# Antibody variants against a bacterial Smr domain protein

The target is a bacterial Smr domain-containing protein. The site spans a largely acidic helical face, a loop near the N-terminus and the C-terminal tail.

Target sequence: MNTFDPEEPIQIPIDGVLDLHTFSPKELPALLDDYIEACLQEGIRELRIIHGKGKGILRDRVRSLLSKHTSVESWSEAPLDAGGWGATLVRLRYTGVEGK

The binder is an antibody Fv with a heavy chain (HC) and a light chain (LC), each numbered sequentially.

Starting design: VH: EVQLLESGGGLVQPGGSLRLSCAASGFTVSSYPMSWVRQAPGKGLEWVSSIKRSQYTIYYADSVKGRFTISRDNSKNTLYLQMNSLRAEDTAVYYCARDEETSPGYPRAMAVWGQGTTVTVSS VL: QAVLTQPASLSASPGASASLTCTLRSGLSVGNFNIYWYQQKPGSPPQYLLRYYSDSDKQQGSGVPSRFSGSKDASANAGILLISGLQSEDEADYYCMIVHKNKGVFGGGTKLTVL

A model of the two together, with the target as the first chain:
Amino acid sequence: MNTFDPEEPIQIPIDGVLDLHTFSPKELPALLDDYIEACLQEGIRELRIIHGKGKGILRDRVRSLLSKHTSVESWSEAPLDAGGWGATLVRLRYTGVEGK
Amino acid sequence: EVQLLESGGGLVQPGGSLRLSCAASGFTVSSYPMSWVRQAPGKGLEWVSSIKRSQYTIYYADSVKGRFTISRDNSKNTLYLQMNSLRAEDTAVYYCARDEETSPGYPRAMAVWGQGTTVTVSS
Amino acid sequence: QAVLTQPASLSASPGASASLTCTLRSGLSVGNFNIYWYQQKPGSPPQYLLRYYSDSDKQQGSGVPSRFSGSKDASANAGILLISGLQSEDEADYYCMIVHKNKGVFGGGTKLTVL
């Protein structure tokens, strides 16, 4: 049963897909860190981060943050059917059920 | 000095509502994940809810999901717990806590606690 | 079934050691979890003691004496809090905790009596 009230804070589903179009760029480092942690805790190892195709500013920032993150094993440009250069695929390091 | 001070507890009838506050000092509330933990009289600890650094990453215990809402107001440096549709089993001392890293990156422990505020749900 | 099970009470003599267990339910493996320990004395909020994942990945809480230590017993599927050199002030309630699917889970707590 969906129990969300429209007056509750907005929450992101933990399903391996993070769409950045609706978030402020200044929120990005905390948002990405929290999302990666949440995915590891759910046993989700493969993510798709949707940043858009524009001038690549958001993409480049996402990829810079991913390259620095200790839980990220690798990242790559999404294949055409998963968003192409408007999305980045991420593989997280194996750390068990709780994530580490 | 880092401190947490809960307030807003009291006596309320079943089905009623109450909002708890947790005033933070010595740090910025949005810079740390924070949690609510409750303890019914004579019982153990029960985790209630957490909000992470991102305001969009929030978790609830199954027993309160849909009835309780965690939030924070950065301008007042305060964490909140809005409790609706209260039941007798929600009677407890409610603590707020600041989660801290126990090694770089994570994992996190509730290392700073307030003194608690008492909620009594009784007809 | 409870996710974490702790014995309700335990007694030990001053100067001895107490071994407090925190058993995970069937289907969860203790090796995959950080085990957090908290102490609570009457009338006070809980106090964080330590976290144990492995001997190379653990953390002592600020100001917590080194006579408090964590370990795991894989054959019992349990986290262990060891308190050596027991003192009267160690008489308290002790809670273990894990994070499971992004939710905190406490054990029921153990009341430690120092006789």
């Amino acid at each position: 049963m969906n129990t969300f009230d429209p007056e509750e804070p907005i929450q992101i589903p933990i399903d391996g897909v993070l769409d950045l179009h609706t978030f402020s760029p200044k929120e990005l480092p905390a948002l990405l860190d929290d999302y990666i942690e949440a995915c590891l805790q759910e046993g989700i190892r493969e993510l798709r981060i949707i940043h858009g195709k524009g001038k690549g500013i958001l993409r480049d920032r996402v990829r810079s943050l991913l390259s620095k993150h200790t839980s990220v094993e690798s990242w790559s440009e999404a294949p055409l059917d998963a968003g192409g250069w408007g999305a980045t695929l991420v593989r997280l390091r194996y750390t068990g059920v709780e994530g580490k | 000095e880092v401190q947490l001070l809960e307030s807003g507890g009291g006596l309320v009838q079943p089905g009623g509502s109450l909002r708890l506050s947790c005033a933070a000092s010595g740090f910025t509330v949005s810079s740390y994940p924070m949690s609510w933990v409750r303890q019914a009289p004579g019982k153990g600890l029960e985790w209630v809810s957490s909000i992470k650094r991102s305001q969009y990453t929030i978790y609830y215990a199954d027993s309160v999901k849909g009835r309780f809402t965690i939030s924070r107001d950065n301008s007042k440096n305060t964490l909140y717990l809005q409790m609706n549709s209260l039941r007798a089993e929600d009677t407890a001392v409610y603590y707020c806590a600041r989660d801290e890293e126990t090694s770089p990156g994570y994992p996190r422990a509730m290392a700073v606690w307030g003194q608690g505020t008492t909620v009594t749900v009784s007809s | 079934q409870a996710v974490l099970t702790q014995p309700a009470s335990l007694s030990a003599s001053p100067g001895a050691s107490a071994s407090l267990t925190c058993t995970l339910r069937s289907g969860l493996s203790v090796g995959n979890f950080n085990i957090y320990w908290y102490q609570q004395k009457p009338g006070s909020p809980p106090q964080y003691l330590l976290r144990y994942y492995s001997d190379s990945d653990k953390q002592q809480g600020s100001g917590v004496p080194s006579r408090f230590s964590g370990s795991k017993d894989a054959s019992a599927n349990a986290g262990i809090l060891l308190i050596s050199g027991l003192q009267s002030e160690d008489e308290a309630d002790y809670y273990c905790m894990i994070v499971h699917k992004n939710k905190g889970v406490f054990g029921g707590g153990t009341k430690l009596t120092v006789l």

At the outset, CDR-H2 lies against the target from Pro9 to Ile12 and from Phe23 to Glu37. CDR-L3 meets target Ala38 and Gln41, while CDR-L1 reaches Glu98. From here on, binder residues carry an HC or LC label, and unlabelled ones belong to the target.

Each variant makes one swap in the incumbent, the best design so far. All structures are predicted, and each effect comes from comparing computed interfaces, not from measurement.

## HC S54V

HC S54V is predicted to impair binding. HC Ser54 rests against Leu31 and hydrogen bonds through its backbone to Asp34. With valine, the antibody cannot be placed reliably, perhaps because a branched side chain crowds the helix. The starting design stays.

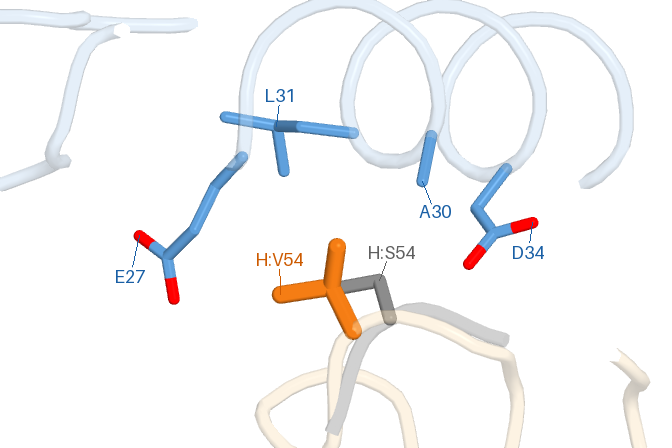
HC S54V, with the old side chain in gray, the new one in orange, and target Glu27, Ala30, Leu31 and Asp34 in blue. Here and below, any dashes link polar atoms that lie close in one sampled model; only those that persist from model to model count as bonds in the text.

## HC G105R

HC G105R is computed to be favorable and becomes the incumbent. HC Gly105, in CDR-H3, has no steady contact, and arginine only grazes Thr95, although HC Ser54 now also meets Ala30. A positive charge may suit this acidic surface, but no new salt bridge supports that reading.

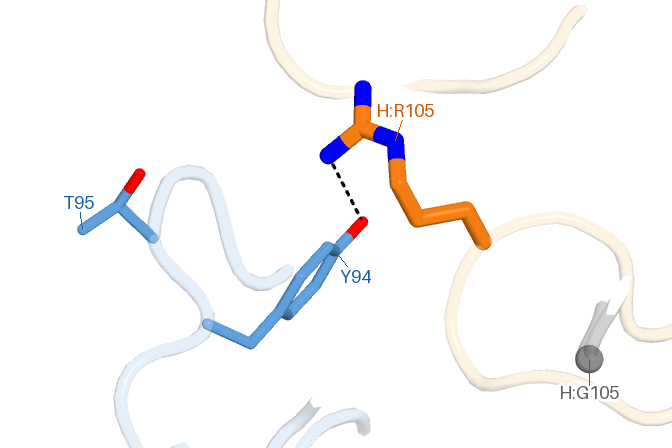
HC G105R near target Tyr94 and Thr95, with the old binder laid onto the new pose.

## HC T102I

Predicted binding is essentially unchanged by HC T102I, so threonine stays. HC Thr102 brushes Glu37, while isoleucine finds no lasting partner. Elsewhere, HC Thr69 picks up Pro9. This CDR-H3 position seems too peripheral for the added hydrophobicity to matter.

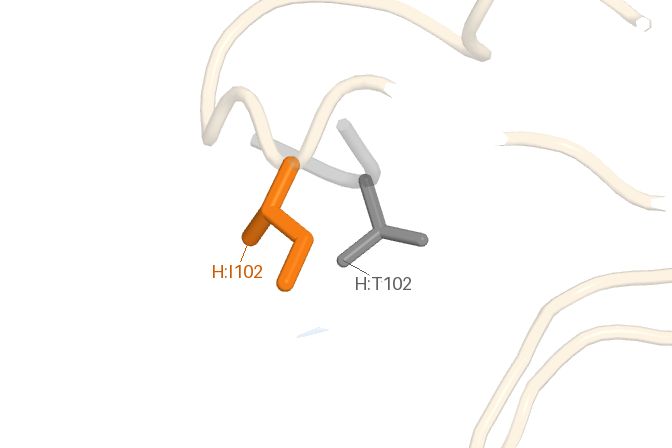
HC T102I, with the old binder laid onto the new pose and no target residue close enough to draw.

## LC V99W

LC V99W is predicted to destabilize the complex and is dropped. LC Val99 sits against Gln41, whereas tryptophan only skims Gln41 and Glu98. In CDR-H2, polar links to Glu27, Asp34 and Glu37 also disappear, suggesting that the bulky ring disturbs the fit well beyond its own loop.

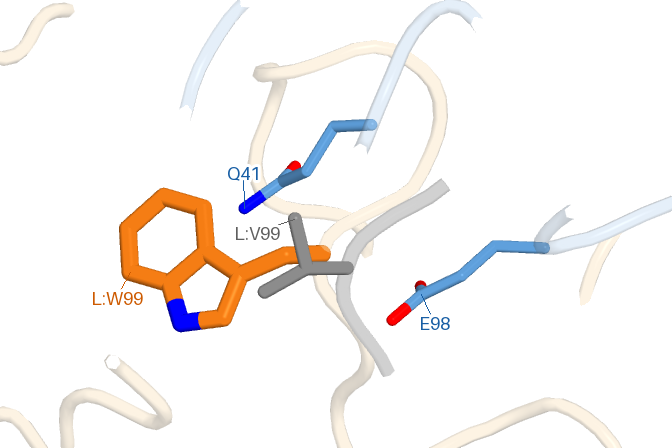
LC V99W beside target Gln41 and Glu98.

## HC K52G

HC K52G is predicted to boost binding and is carried forward. HC Lys52 leans on Asp34 and forms a salt bridge with Glu37; glycine keeps only a faint touch on Asp34. HC Ser54 and HC Tyr56 lose hydrogen bonds to Asp34 and Glu27, respectively.

In exchange, HC Thr57 hydrogen bonds to Asp34, the HC Ile58 backbone bonds to Gln11, and HC Thr69 meets Pro9. Removing the long side chain may let this stretch settle in a way that outweighs the salt bridge.

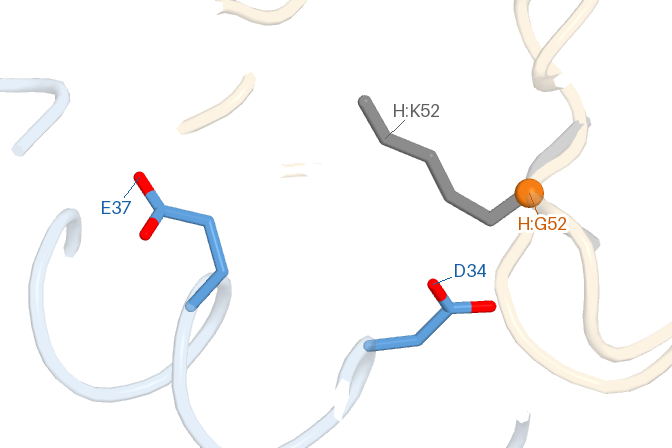
HC K52G with target Asp34 and Glu37.

## HC T57S

By the score, HC T57S is inferior to the incumbent, which stays. Both threonine and serine contact Asp34 and hydrogen bond to it. Elsewhere, HC Ser54 gains contact with Asp34, and LC His100 loses its hydrogen bond to Glu98. Since the hydroxyl survives, the missing methyl group may be what matters.

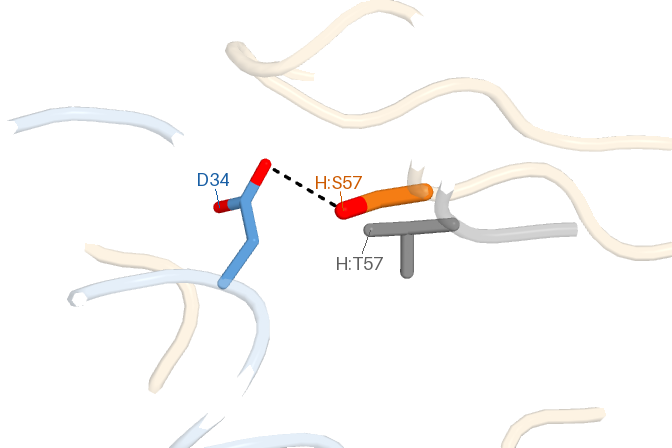
HC T57S next to target Asp34.

## HC S54K

HC S54K is predicted to diminish binding sharply and is discarded. HC Ser54 nestles against Ala30 and Leu31, its backbone bonded to Asp34, but the lysine variant has no dependable pose. Taken with valine, this suggests a space too tight for larger residues, even one whose charge complements the nearby acids.

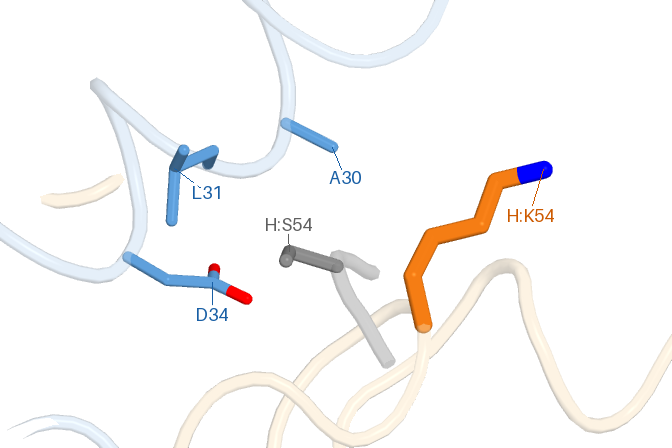
HC S54K with target Ala30, Leu31 and Asp34.

## LC N102F

The swap LC N102F is computed to be strongly unfavorable, so asparagine remains. LC Asn102 lies against Ala38 and Gln41, hydrogen bonding to the Ala38 backbone, to Glu42 and, through its own backbone, to Gln41. With phenylalanine, no trustworthy arrangement emerges. The ring cannot supply those side-chain bonds and is probably too large as well.

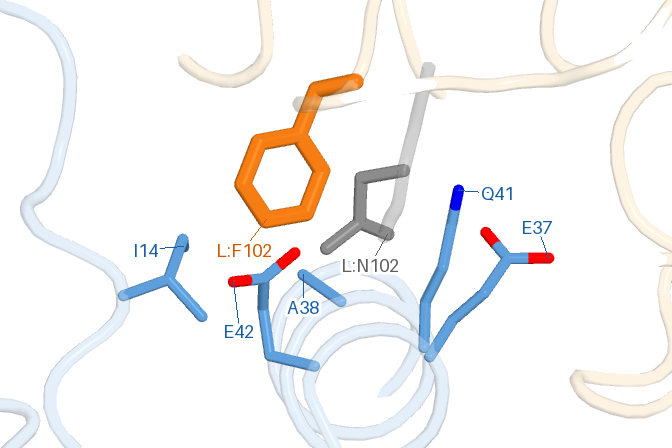
LC N102F among target Ile14, Glu37, Ala38, Gln41 and Glu42.

## HC R105L

HC R105L is predicted to impair binding, and arginine is kept. HC Arg105 now lightly touches Glu37, Gly99 and Lys100; leucine is similarly loose against Glu37, Leu40 and Ser71. HC Pro107 gains Glu37, but HC Pro104 lets go of Asp33. Arginine's advantage over both glycine and leucine would fit a longer-range charge effect.

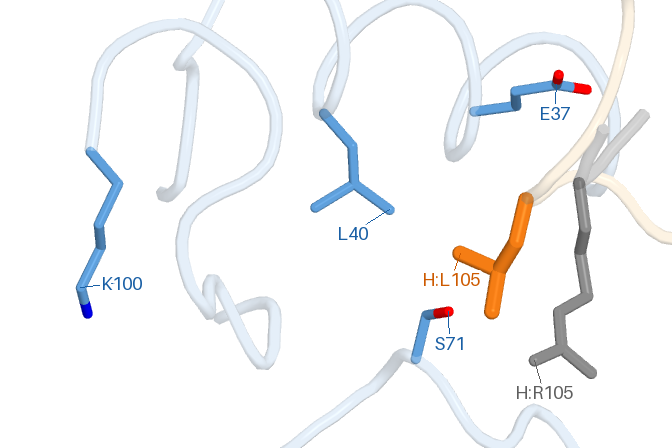
HC R105L with target Glu37, Leu40, Ser71 and Lys100.

## LC F33Y

LC F33Y is computed to be about neutral and is not adopted. LC Phe33 rests on Glu98, while tyrosine makes no consistent contact, and the bond from LC His100 to Glu98 goes too. The contacts do not explain why these losses are tolerated.

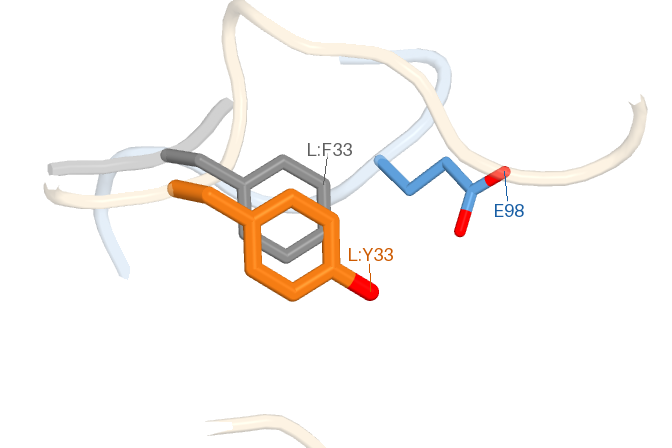
LC F33Y near target Glu98.

## HC Y106W

The HC Y106W variant is inferior by the score and is set aside. HC Tyr106 hardly reaches Lys100, whereas tryptophan presses against Gln41. However, HC Pro104 loses Asp33 and Glu37, HC Pro107 takes up Glu37, and HC Arg53 moves its salt bridge from Asp33 to Asp34. The rearrangement apparently costs more than the new contact earns.

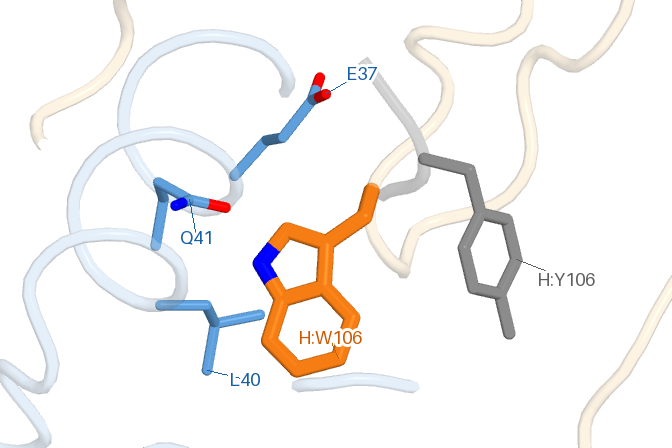
HC Y106W with target Glu37, Leu40 and Gln41, the old binder laid onto the new pose.

## HC Q55Y

HC Q55Y is predicted to diminish binding, leaving the incumbent in place. HC Gln55 skims Ile10 and Glu27, and tyrosine does little more with Pro9 and Glu27. The ring finds nothing substantial to lie against, but these faint contacts do not account for the loss.

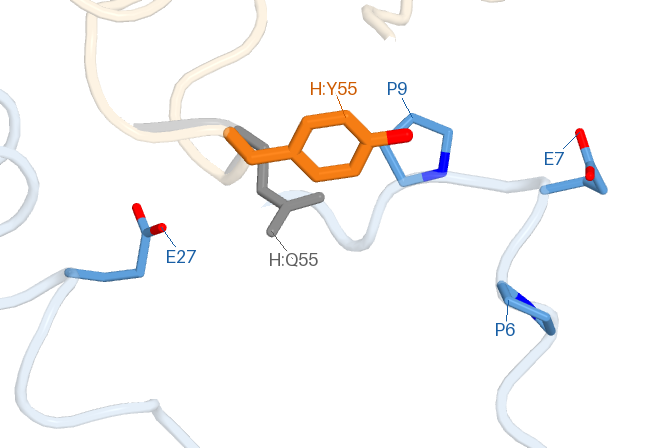
HC Q55Y with target Pro6, Glu7, Pro9 and Glu27.

## HC P107S

HC P107S is predicted to destabilize the complex and is not kept. HC Pro107 has glancing contacts with Glu37, Gln41 and Gly99; serine has no steady ones, and the pose shifts. HC Tyr106 gains Glu37 and Leu40, but HC Pro104 leaves Asp33 and Glu37, and LC Asn32 loses its backbone bond with Glu98. Proline's rigidity probably helps shape CDR-H3.

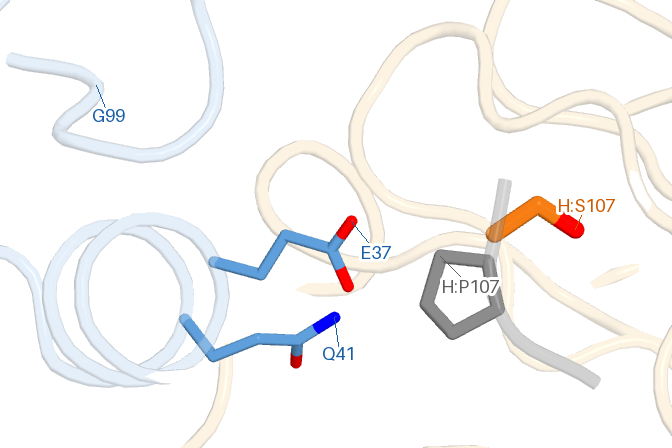
HC P107S with target Glu37, Gln41 and Gly99.

## HC T57I

HC T57I is predicted to improve binding, giving a new incumbent. Isoleucine gives up threonine's hydrogen bond to Asp34 but stays against that residue and extends to Leu31 and Tyr35. HC Ser54 and HC Pro104 also close on Asp34, and HC Tyr56 regains its bond to Glu27. The rising order of serine, threonine and isoleucine suggests that nonpolar bulk matters more here than a hydroxyl.

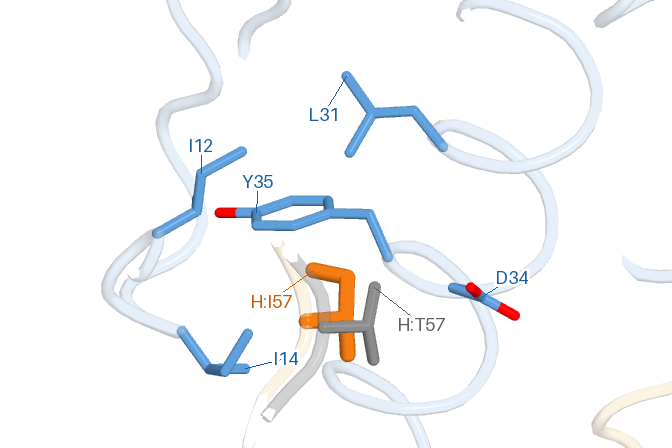
HC T57I among target Ile12, Ile14, Leu31, Asp34 and Tyr35.

## HC Q55P

By the score, HC Q55P is level with the incumbent, so glutamine stays. Proline keeps the light touch on Ile10 but not on Glu27. HC Ser54 eases off Asp34, and HC Ile58 off Pro9. The glutamine side chain appears dispensable, though tyrosine shows that not every replacement is tolerated.

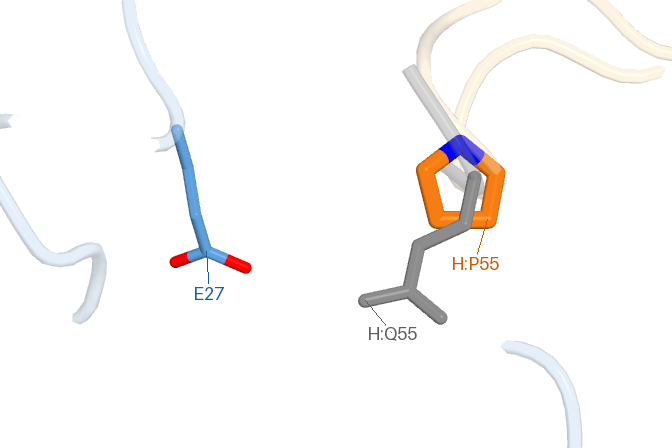
HC Q55P near target Glu27.

## HC K52G, T57I and G105R together

The best design overall carries these three swaps. It is far superior to the start by the score, and its interface is predicted with confidence.

Final design: VH: EVQLLESGGGLVQPGGSLRLSCAASGFTVSSYPMSWVRQAPGKGLEWVSSIGRSQYIIYYADSVKGRFTISRDNSKNTLYLQMNSLRAEDTAVYYCARDEETSPRYPRAMAVWGQGTTVTVSS VL: QAVLTQPASLSASPGASASLTCTLRSGLSVGNFNIYWYQQKPGSPPQYLLRYYSDSDKQQGSGVPSRFSGSKDASANAGILLISGLQSEDEADYYCMIVHKNKGVFGGGTKLTVL

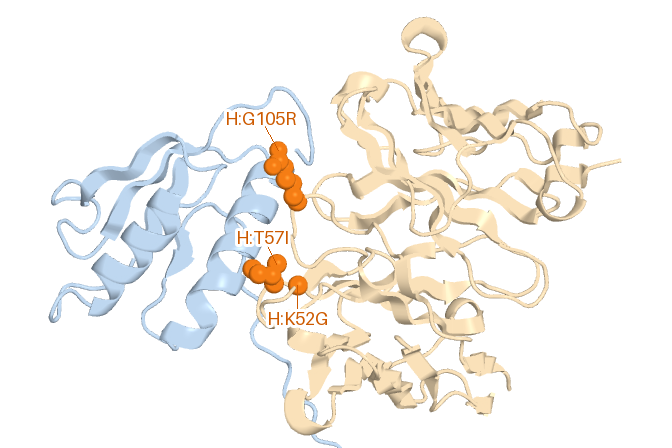
The whole final complex, with the target in pale blue, the binder in pale orange, and side chains that differ from the start as orange spheres.

## What this target wants from a binder

The predictions favor an interface built around CDR-H2. HC Arg53 pairs with Asp33, while HC Tyr56 and HC Ile58 hold the N-terminal loop through packing and backbone hydrogen bonds, although no swap tests these three. Among the residues tried, the preferences are glycine at HC 52, a small serine at HC 54, and a hydrophobic isoleucine at HC 57 to reach Leu31 and Tyr35.

In CDR-H3, they favor arginine at HC 105, tyrosine at HC 106 and proline at HC 107, a combination that keeps HC Pro104 against the helix. On the light chain, they favor compact valine at LC 99 and hydrogen-bonding asparagine at LC 102, with nearby residues holding Glu98.

The changes to avoid are larger side chains at HC 54, a phenyl ring at LC 102, and added aromatic bulk at LC 99, HC 55 or HC 106. Even on this acidic surface, close fit appears to count for more in predicted binding than placing a lysine beside an acid.